The surface this antibody Fv covers on bacterial sulfite reductase has two parts: helices bearing lysines and other charged side chains, and neighboring strands that display tyrosines beside a glycine-rich loop. All structures and outcomes described here are computed predictions, with no binding measurements behind them.

Target sequence: MADKMSVEAIADAMFNIVKQYAGKKRYKAGDLTKEILSTYGDKVDKQDCKTAIRTLMDSGRCIYGYAGGSFIALPGTEGAAKG

Starting Fv: VH: QVQLVQSGAEVKKPGSSVKVSCKASGYTSTNYEVSWVRQAPGQGLEWMGRIITFIGIANYAQKFQGRVTITADKSTSTAYMELSSLRSEDTAVYYCARGDLLDGDAPDMAYWGQGTTVTVSS VL: QSVLTQPPSASGTPGQRVTISCSGSSSNIGGNDVNWYQQLPGTAPKLLIYDNDFQARGVPDRFSGSKSGTSASLAISGLQSEDEADYYCAADDDSLKTEVFGGGIKLTVL

Here is the predicted structure of the unmutated complex.
């Protein structure tokens, strides 16, 4: 069996994507999931990606943003909602 | 799993109002977008508006501006669409649709209610 | 008139490949992802393809989507009689600040 990434590791990878592209590209849950699946292949699955996103939102590491549509944002960045 | 259940069919007179409900279950997030789309007999899909619950803002298609009100009650996971000053051309099936903001396979309008038939006749 | 343009009808025979088109503008398809919906007679629409080319849950791989410029396409390979339905494209429109649909295309399987 392939070694699975932990949900925490997936969440950290997603956080880094959001941070790296803040102000450049707005990421929805689907965009983050596609990026993670593409990068890590069999080490991740969609359910763990969903759980990782929930972890980011519950912890406040990420919050909802809105700019013509909903997206996942860093707190205090343009378009980020107070939540 | 994810389910949207709408209120029952309505028969209305011209000039009156209708309020359709849409109750969600099985979703991951309590923050959401809900869209309302209608379909007149033999016609295509027509987007009416959307509410974004985490900022409390609704957007409406220009055609419905001033006649439609979309609201949401997060405590009951229920969205509402109220259309006033009804005319015979408002006869249609009204659908609610939404996604799950935390699920990458559930974008906006991924899940649809069963539809609510509203008939406007004298 | 619908903001996104689709031909009103298309047809094919079982086993064939059919391509269904959707034309928009820079304010919608050109800058935003396209979803496709299938509506069987008497039923609610069902998400078929999202974000241009991803199959929704339970949708067979014979349904595929693509986008080029301000146009999008839905291809159905190995056409089956149960594919007879109306098909709608949809995208956000940045100018209107709304979602917009195509007029729908009735696919007949002969």
């Amino acid at each position: 069996m392939a070694d699975k990434m932990s949900v925490e590791a997936i969440a950290d990878a997603m956080f880094n994507i959001v941070k790296q592209y803040a102000g450049k590209k707005r990421y929805k849950a689907g965009d983050l999931t596609k990026e993670i699946l593409s990068t890590y292949g069999d080490k991740v699955d969609k359910q763990d990606c969903k759980t990782a996103i929930r972890t980011l939102m519950d912890s406040g590491r990420c919050i909802y943003g809105y700019a013509g549509g909903s997206f996942i944002a860093l707190p205090g960045t343009e378009g980020a909602a107070k939540g | 799993q994810v389910q949207l259940v709408q209120s029952g069919a309505e028969v209305k007179k011209p000039g009156s109002s209708v309020k359709v409900s849409c109750k969600a279950s099985g979703y991951t997030s309590t923050n959401y977008e809900v869209s309302w789309v209608r379909q007149a007999p033999g016609q295509g899909l027509e987007w009416m508006g959307r509410i974004i619950t985490f900022i409390g803002i609704a957007n409406y298609a220009q055609k419905f501006q001033g006649r439609v009100t979309i609201t949401a009650d997060k405590s009951t996971s229920t969205a509402y669409m109220e259309l006033s000053s009804l005319r015979s051309e408002d006869t249609a099936v009204y659908y609610c649709a939404r996604g799950d903001l935390l699920d990458g396979d559930a974008p906006d309008m991924a899940y649809w209610g069963q539809g609510t038939t509203v008939t406007v006749s004298s | 008139q619908s903001v996104l343009t689709q031909p009103p009808s298309a047809s094919g025979t079982p086993g064939q490949r059919v391509t269904i088109s959707c034309s928009g503008s820079s304010s919608n398809i050109g800058g935003n992802d396209v979803n496709w919906y299938q509506q069987l007679p008497g039923t609610a629409p069902k998400l078929l393809i999202y974000d241009n080319d991803f199959q929704a849950r339970g949708v067979p791989d014979r349904f595929s989507g693509s986008k080029s410029g301000t146009s999008a396409s839905l291809a159905i390979s190995g056409l089956q009689s149960e594919d007879e339905a109306d098909y709608y494209c949809a995208a956000d429109d940045d100018s209107l600040k709304t979602e917009v649909f195509g007029g729908g295309i009735k696919l007949t399987v002969l």

Numbering runs sequentially along each chain instead of following an antibody scheme. Binder residues are marked heavy or light, and unmarked residues belong to the target. At the outset, CDR-H1 and CDR-H2 meet the strand residues Y64, Y66 and S70, while aspartates in CDR-H3 and CDR-L2 pair with the helical lysines K34, K46 and K50. Each variant is built from, and compared with, the best design so far, called the incumbent.

## Variant 1: heavy 33 and 101

Heavy E33→M/L101→Y scores far below the starting design. In the incumbent, heavy E33 hydrogen-bonds to the side chain and backbone of S70, and heavy L101 rests against Y64. The variant cannot be placed reliably on the target, so its contacts are unknown. Methionine is a poor hydrogen-bond partner and tyrosine needs more room than leucine, so either swap could be responsible.

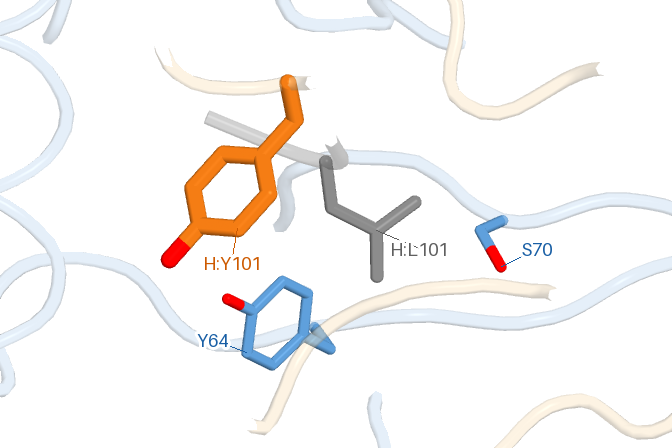
Heavy L101→Y near Y64 and S70, with the variant laid onto the earlier pose, the old side chain in gray, the new one in orange and target residues in blue. The close-ups each come from a single predicted structure, whose polar contacts are dashed; the text goes by what most predictions agree on, which may be fewer bonds.

## Variant 2: heavy 54

With heavy F54→K, the design scores below the incumbent. The CDR-H2 phenylalanine lies against Y64 and S70, whereas lysine keeps only Y64. The pose shifts, separating heavy I55 from Y66 and bringing light D92 into a salt bridge with K28. A charged side chain probably makes a poorer cover for this aromatic patch.

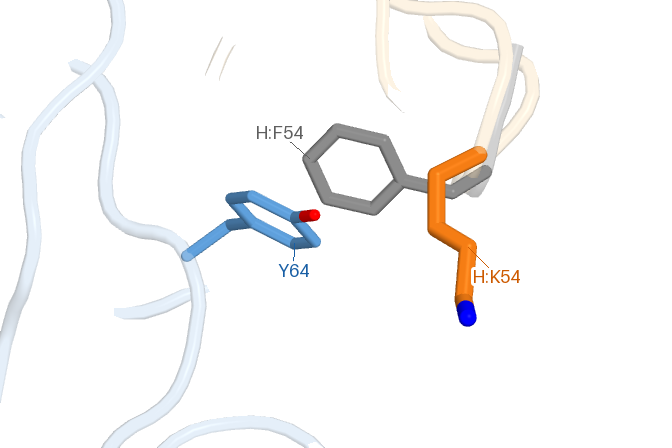
Heavy F54→K beside Y64, with the old binder laid onto the new pose.

## Variant 3: heavy 33 and 52

The pair heavy E33→H/I52→L scores far below the incumbent. It replaces both the glutamate that bonds to S70 and the isoleucine that touches Y66, and no trustworthy pose emerges. Sharing this behavior with variant 1 suggests that heavy E33 helps position the antibody, although neither variant changes it alone.

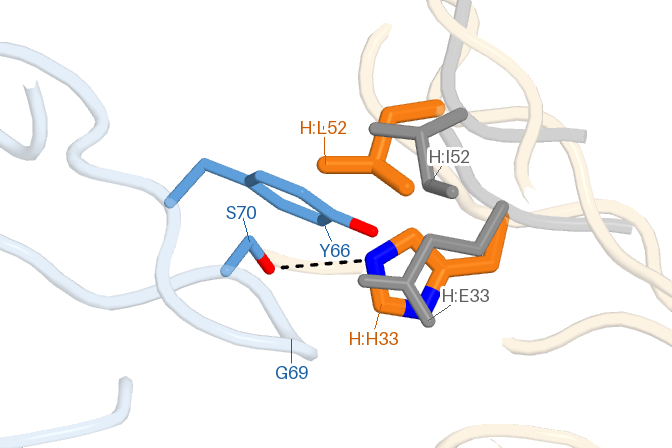
Heavy E33→H/I52→L with Y66, G69 and S70.

## Variant 4: heavy 31

Heavy N31→F scores below the incumbent. The CDR-H1 asparagine contacts Y64, and phenylalanine extends that contact to the helical M57. However, the binder moves, losing the hydrogen bond from heavy S29 to Y64 and the packing of heavy F54 against S70 and heavy D105 against K46. Fresh contacts form too, but apparently do not repay the rearrangement.

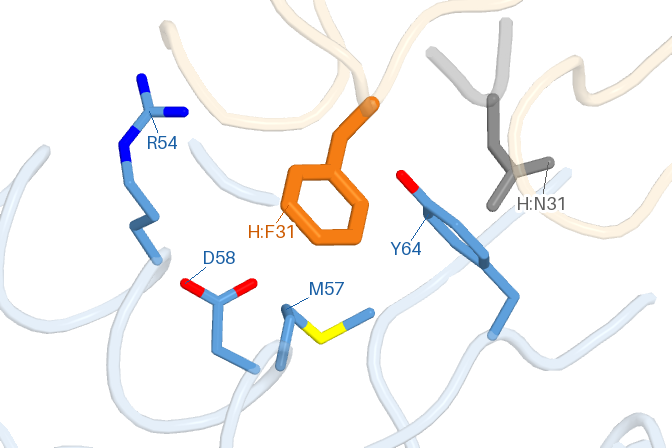
Heavy N31→F among R54, M57, D58 and Y64.

## Variant 5: light 50

The framework swap light Y50→I scores about level with the incumbent and is not kept. Tyrosine only grazes K34 and K46, and isoleucine has no lasting contact. Nearby, the salt bridge to K34 passes from light D51 to light D53, so that lysine still has an acidic partner, which may explain the lack of change.

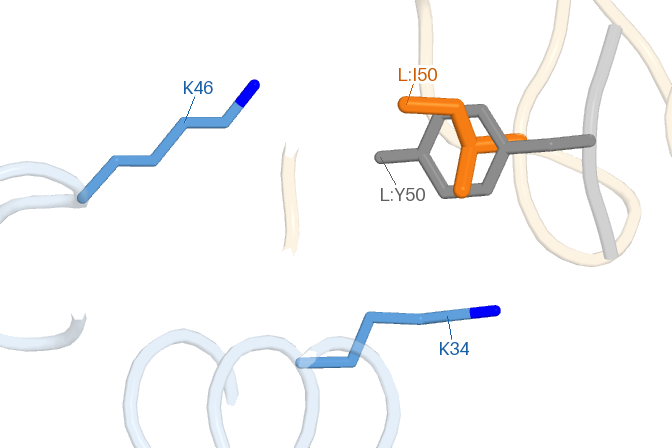
Light Y50→I near K34 and K46.

## Variant 6: heavy 53 and 54

Combining heavy T53→L/F54→I gives a design that scores below the incumbent. Neither side chain at heavy 53 engages the target steadily. At heavy 54, isoleucine retains Y64 but gives up S70, and in the shifted pose heavy I55 leaves Y66. Reduced coverage of the strands is a plausible cost, though an effect of heavy L53 on loop shape cannot be excluded.

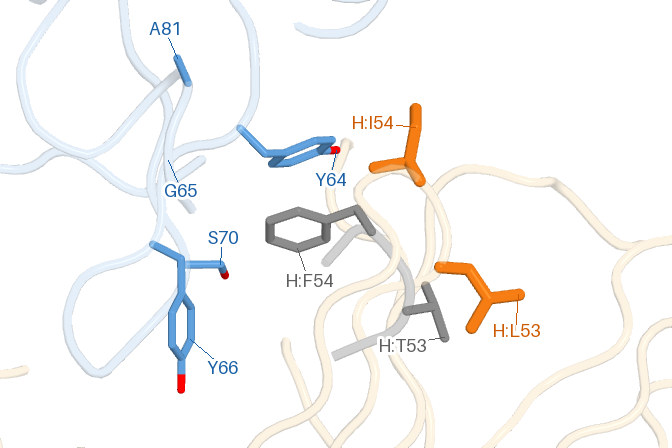
Heavy T53→L/F54→I with Y64, G65, Y66, S70 and A81.

## Variant 7: heavy 52

Heavy I52→Y scores above the starting design and becomes the incumbent. Where isoleucine touches only Y66, tyrosine spreads across Y66, G69 and S70, and heavy I57 also comes to rest on Y66. A flat ring can lie close to a glycine-rich loop, which may account for the gain. Light D51 also ceases to crowd the like-charged D31, though heavy S29 loses its hydrogen bond to Y64.

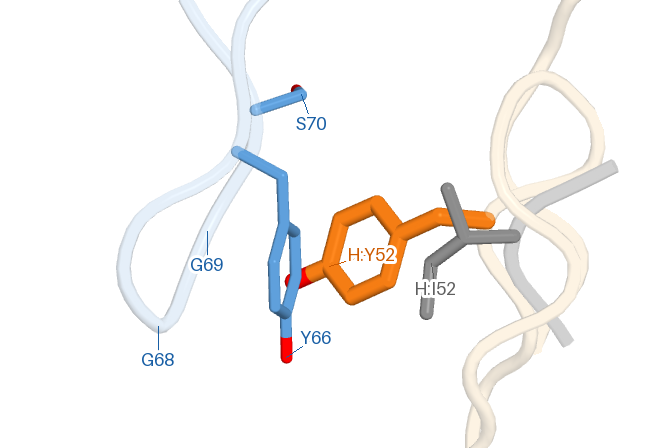
Heavy I52→Y beside Y66, G68, G69 and S70.

## Variant 8: heavy 101 and 102

In CDR-H3, heavy L101→Y/L102→M scores far below the new incumbent. Heavy 101 contacts Y64 as either residue. Heavy L102, however, nestles among I53, R54, M57 and Y64, and methionine keeps only R54. Branched leucine seems to fill this junction of helix and strand better than a flexible chain does, but the tyrosine, also present in variant 1, may share the blame.

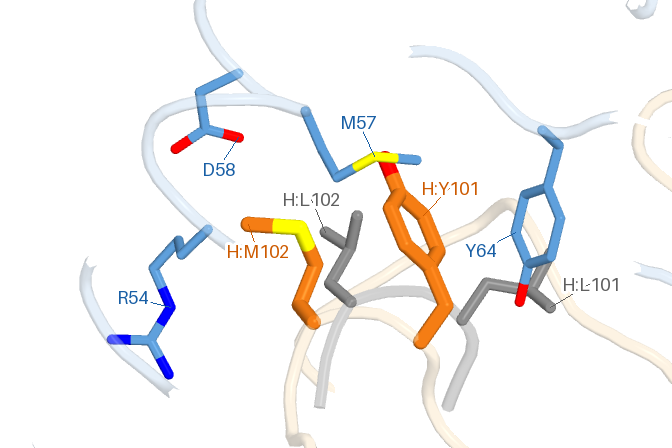
Heavy L101→Y/L102→M near R54, M57, D58 and Y64, with the old binder laid onto the new pose.

## Variant 9: heavy 31 and 54

Heavy N31→Y/F54→I scores above the incumbent, and both swaps are carried forward alongside heavy Y52. The tyrosine at heavy 31 keeps Y64 and adds M57. Heavy F54, which by now spans Y64, G65, Y66, S70 and A81, gives way to an isoleucine touching only Y64, while heavy L101 picks up S70.

A ring at heavy 31 and an isoleucine at heavy 54 each appear in a lower-scoring design, variants 4 and 6. Both positions meet Y64, so enlarging one may work best when the other shrinks. The tyrosine hydroxyl or the changed neighbors could also matter, and neither swap can be credited alone.

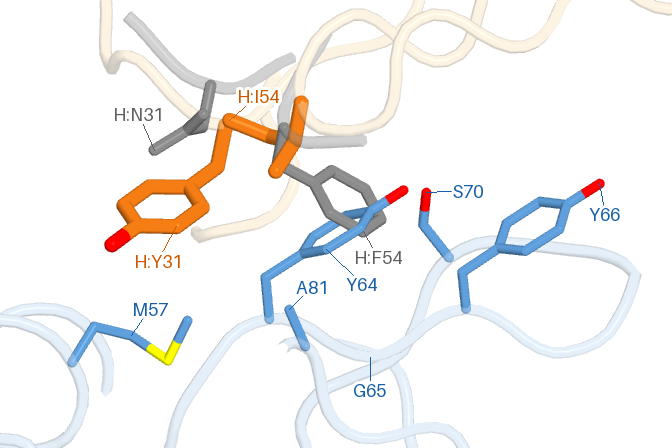
Heavy N31→Y/F54→I with M57, Y64, G65, Y66, S70 and A81.

## Variant 10: heavy 31 and 33

With heavy Y31→V/E33→N, the design scores far below the incumbent. Valine still touches Y64 but falls short of M57. Asparagine preserves a hydrogen bond to S70, so that bond alone is not enough. The lost ring, the lost reach and charge of glutamate, or both may outweigh the polar contacts gained elsewhere.

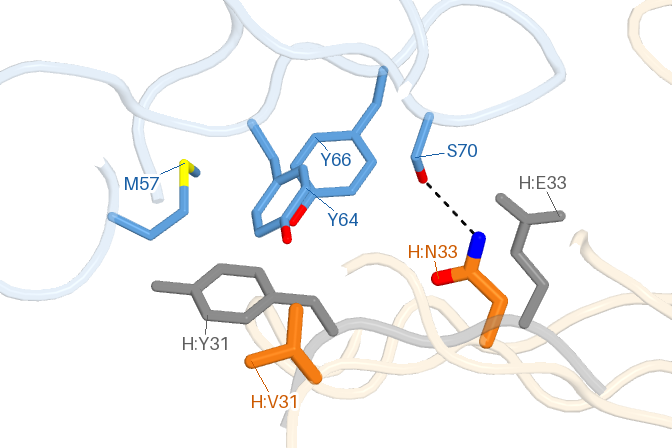
Heavy Y31→V/E33→N with M57, Y64, Y66 and S70.

## Variant 11: heavy 103

The single swap heavy D103→S scores far below the incumbent. Aspartate lies against K50 and forms a salt bridge with it, whereas serine merely brushes K50 and A29. Heavy D105 also loses its packing against K46. The likely lesson is that CDR-H3 needs negative charge where it faces these lysines.

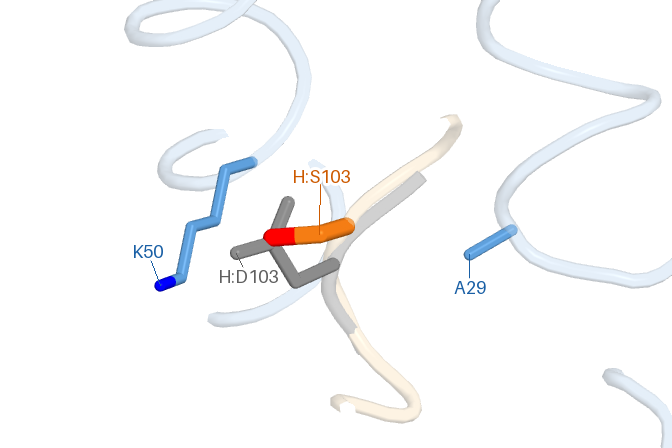
Heavy D103→S near A29 and K50.

## Variant 12: heavy 52 and light 54

Heavy Y52→I/light F54→D scores above the incumbent and replaces it. In CDR-L2, a phenylalanine leaning on K34 and K46 becomes an aspartate salt-bridged to K34, a natural match for a basic surface. Heavy 52 returns to its original isoleucine, touching Y66 and S70 in place of Y66 and G69.

The pose also shifts: heavy Y31 now hydrogen-bonds to the side chain and backbone of D58, and heavy I57 reaches A81. The gain may come from the new charge pair, the new seating or both. An early improvement, such as heavy Y52, need not be essential once its surroundings change.

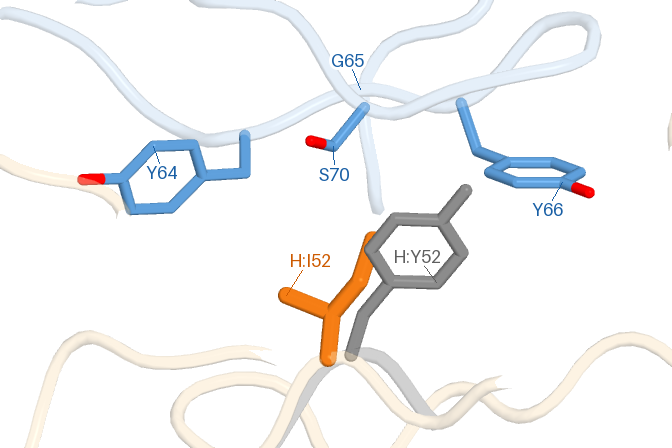
Heavy Y52→I near Y64, G65, Y66 and S70, with the old binder laid onto the new pose.

## Variant 13: light 94

Light D94→Y scores roughly even with the incumbent, which stays. The CDR-L3 aspartate forms a salt bridge with R26, while tyrosine only skims R26, A67 and G68, and heavy I52 loses contact with Y66. The contacts do not explain why these losses cost so little, though a salt bridge to a loop may be worth less than it appears.

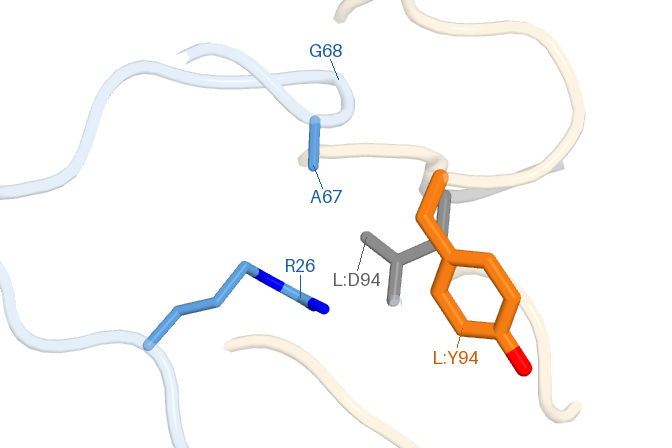
Light D94→Y beside R26, A67 and G68.

## Variant 14: heavy 31 and light 98

The combination heavy Y31→F/light T98→I scores far below the incumbent. Phenylalanine maintains the packing against R54, M57 and Y64 but, lacking a hydroxyl, loses the hydrogen bonds to D58. Light 98 makes only glancing contact with Y66 and G68 either way. The hydroxyl is therefore the likelier cause, although the salt bridge from light D92 to K28 also disappears and the light-chain swap may contribute.

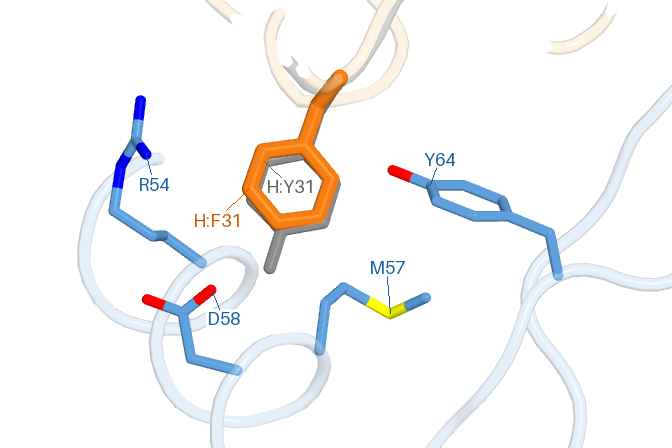
Heavy Y31→F among R54, M57, D58 and Y64.

## Variant 15: heavy 105

Heavy D105→K scores far below the incumbent. Aspartate sits against K46 in a salt bridge, and the swap puts a positive charge beside that same lysine. With no other contact changes, turning attraction into repulsion is the simplest explanation.

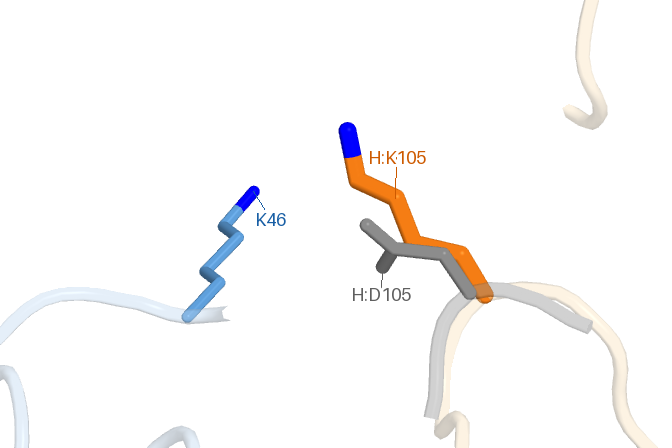
Heavy D105→K beside K46.

## The resulting design

Variant 12 is the best overall, scoring far above the start with a confidently predicted interface. Its net changes are heavy N31→Y/F54→I and light F54→D.

Final Fv: VH: QVQLVQSGAEVKKPGSSVKVSCKASGYTSTYYEVSWVRQAPGQGLEWMGRIITIIGIANYAQKFQGRVTITADKSTSTAYMELSSLRSEDTAVYYCARGDLLDGDAPDMAYWGQGTTVTVSS VL: QSVLTQPPSASGTPGQRVTISCSGSSSNIGGNDVNWYQQLPGTAPKLLIYDNDDQARGVPDRFSGSKSGTSASLAISGLQSEDEADYYCAADDDSLKTEVFGGGIKLTVL

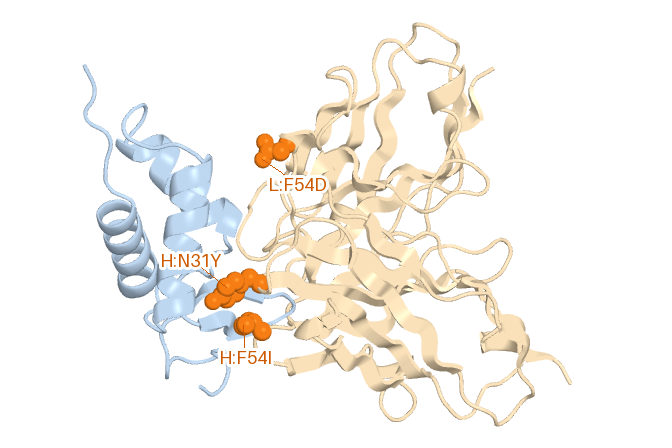
The final complex, with the target in pale blue, the binder in pale orange and side chains that differ from the start as orange spheres.

## What the target wants

The predictions favor acidic side chains facing the helical lysines: aspartates at heavy 100 and 103 near K50, heavy 105 at K46, and light 51 and 54 at K34. Single swaps support heavy 103 and 105 most directly. Light 50 and 94, by contrast, tolerate the replacements tried.

Around the strands and the adjoining helix, they favor close nonpolar packing with well-placed hydrogen bonds. That means tyrosine at heavy 31 to cover M57 and Y64 while bonding to D58, glutamate at heavy 33 for S70, and leucines at heavy 101 and 102, although these preferences rest on paired swaps. Heavy 52 and 54 suit isoleucine or an aromatic ring, depending on their neighbors.

For predicted binding, the changes to avoid are lysine at heavy 54 or 105, loss of the acid at heavy 103, and combinations that replace heavy E33, disturb the CDR-H3 leucines or strip the hydroxyl from heavy Y31.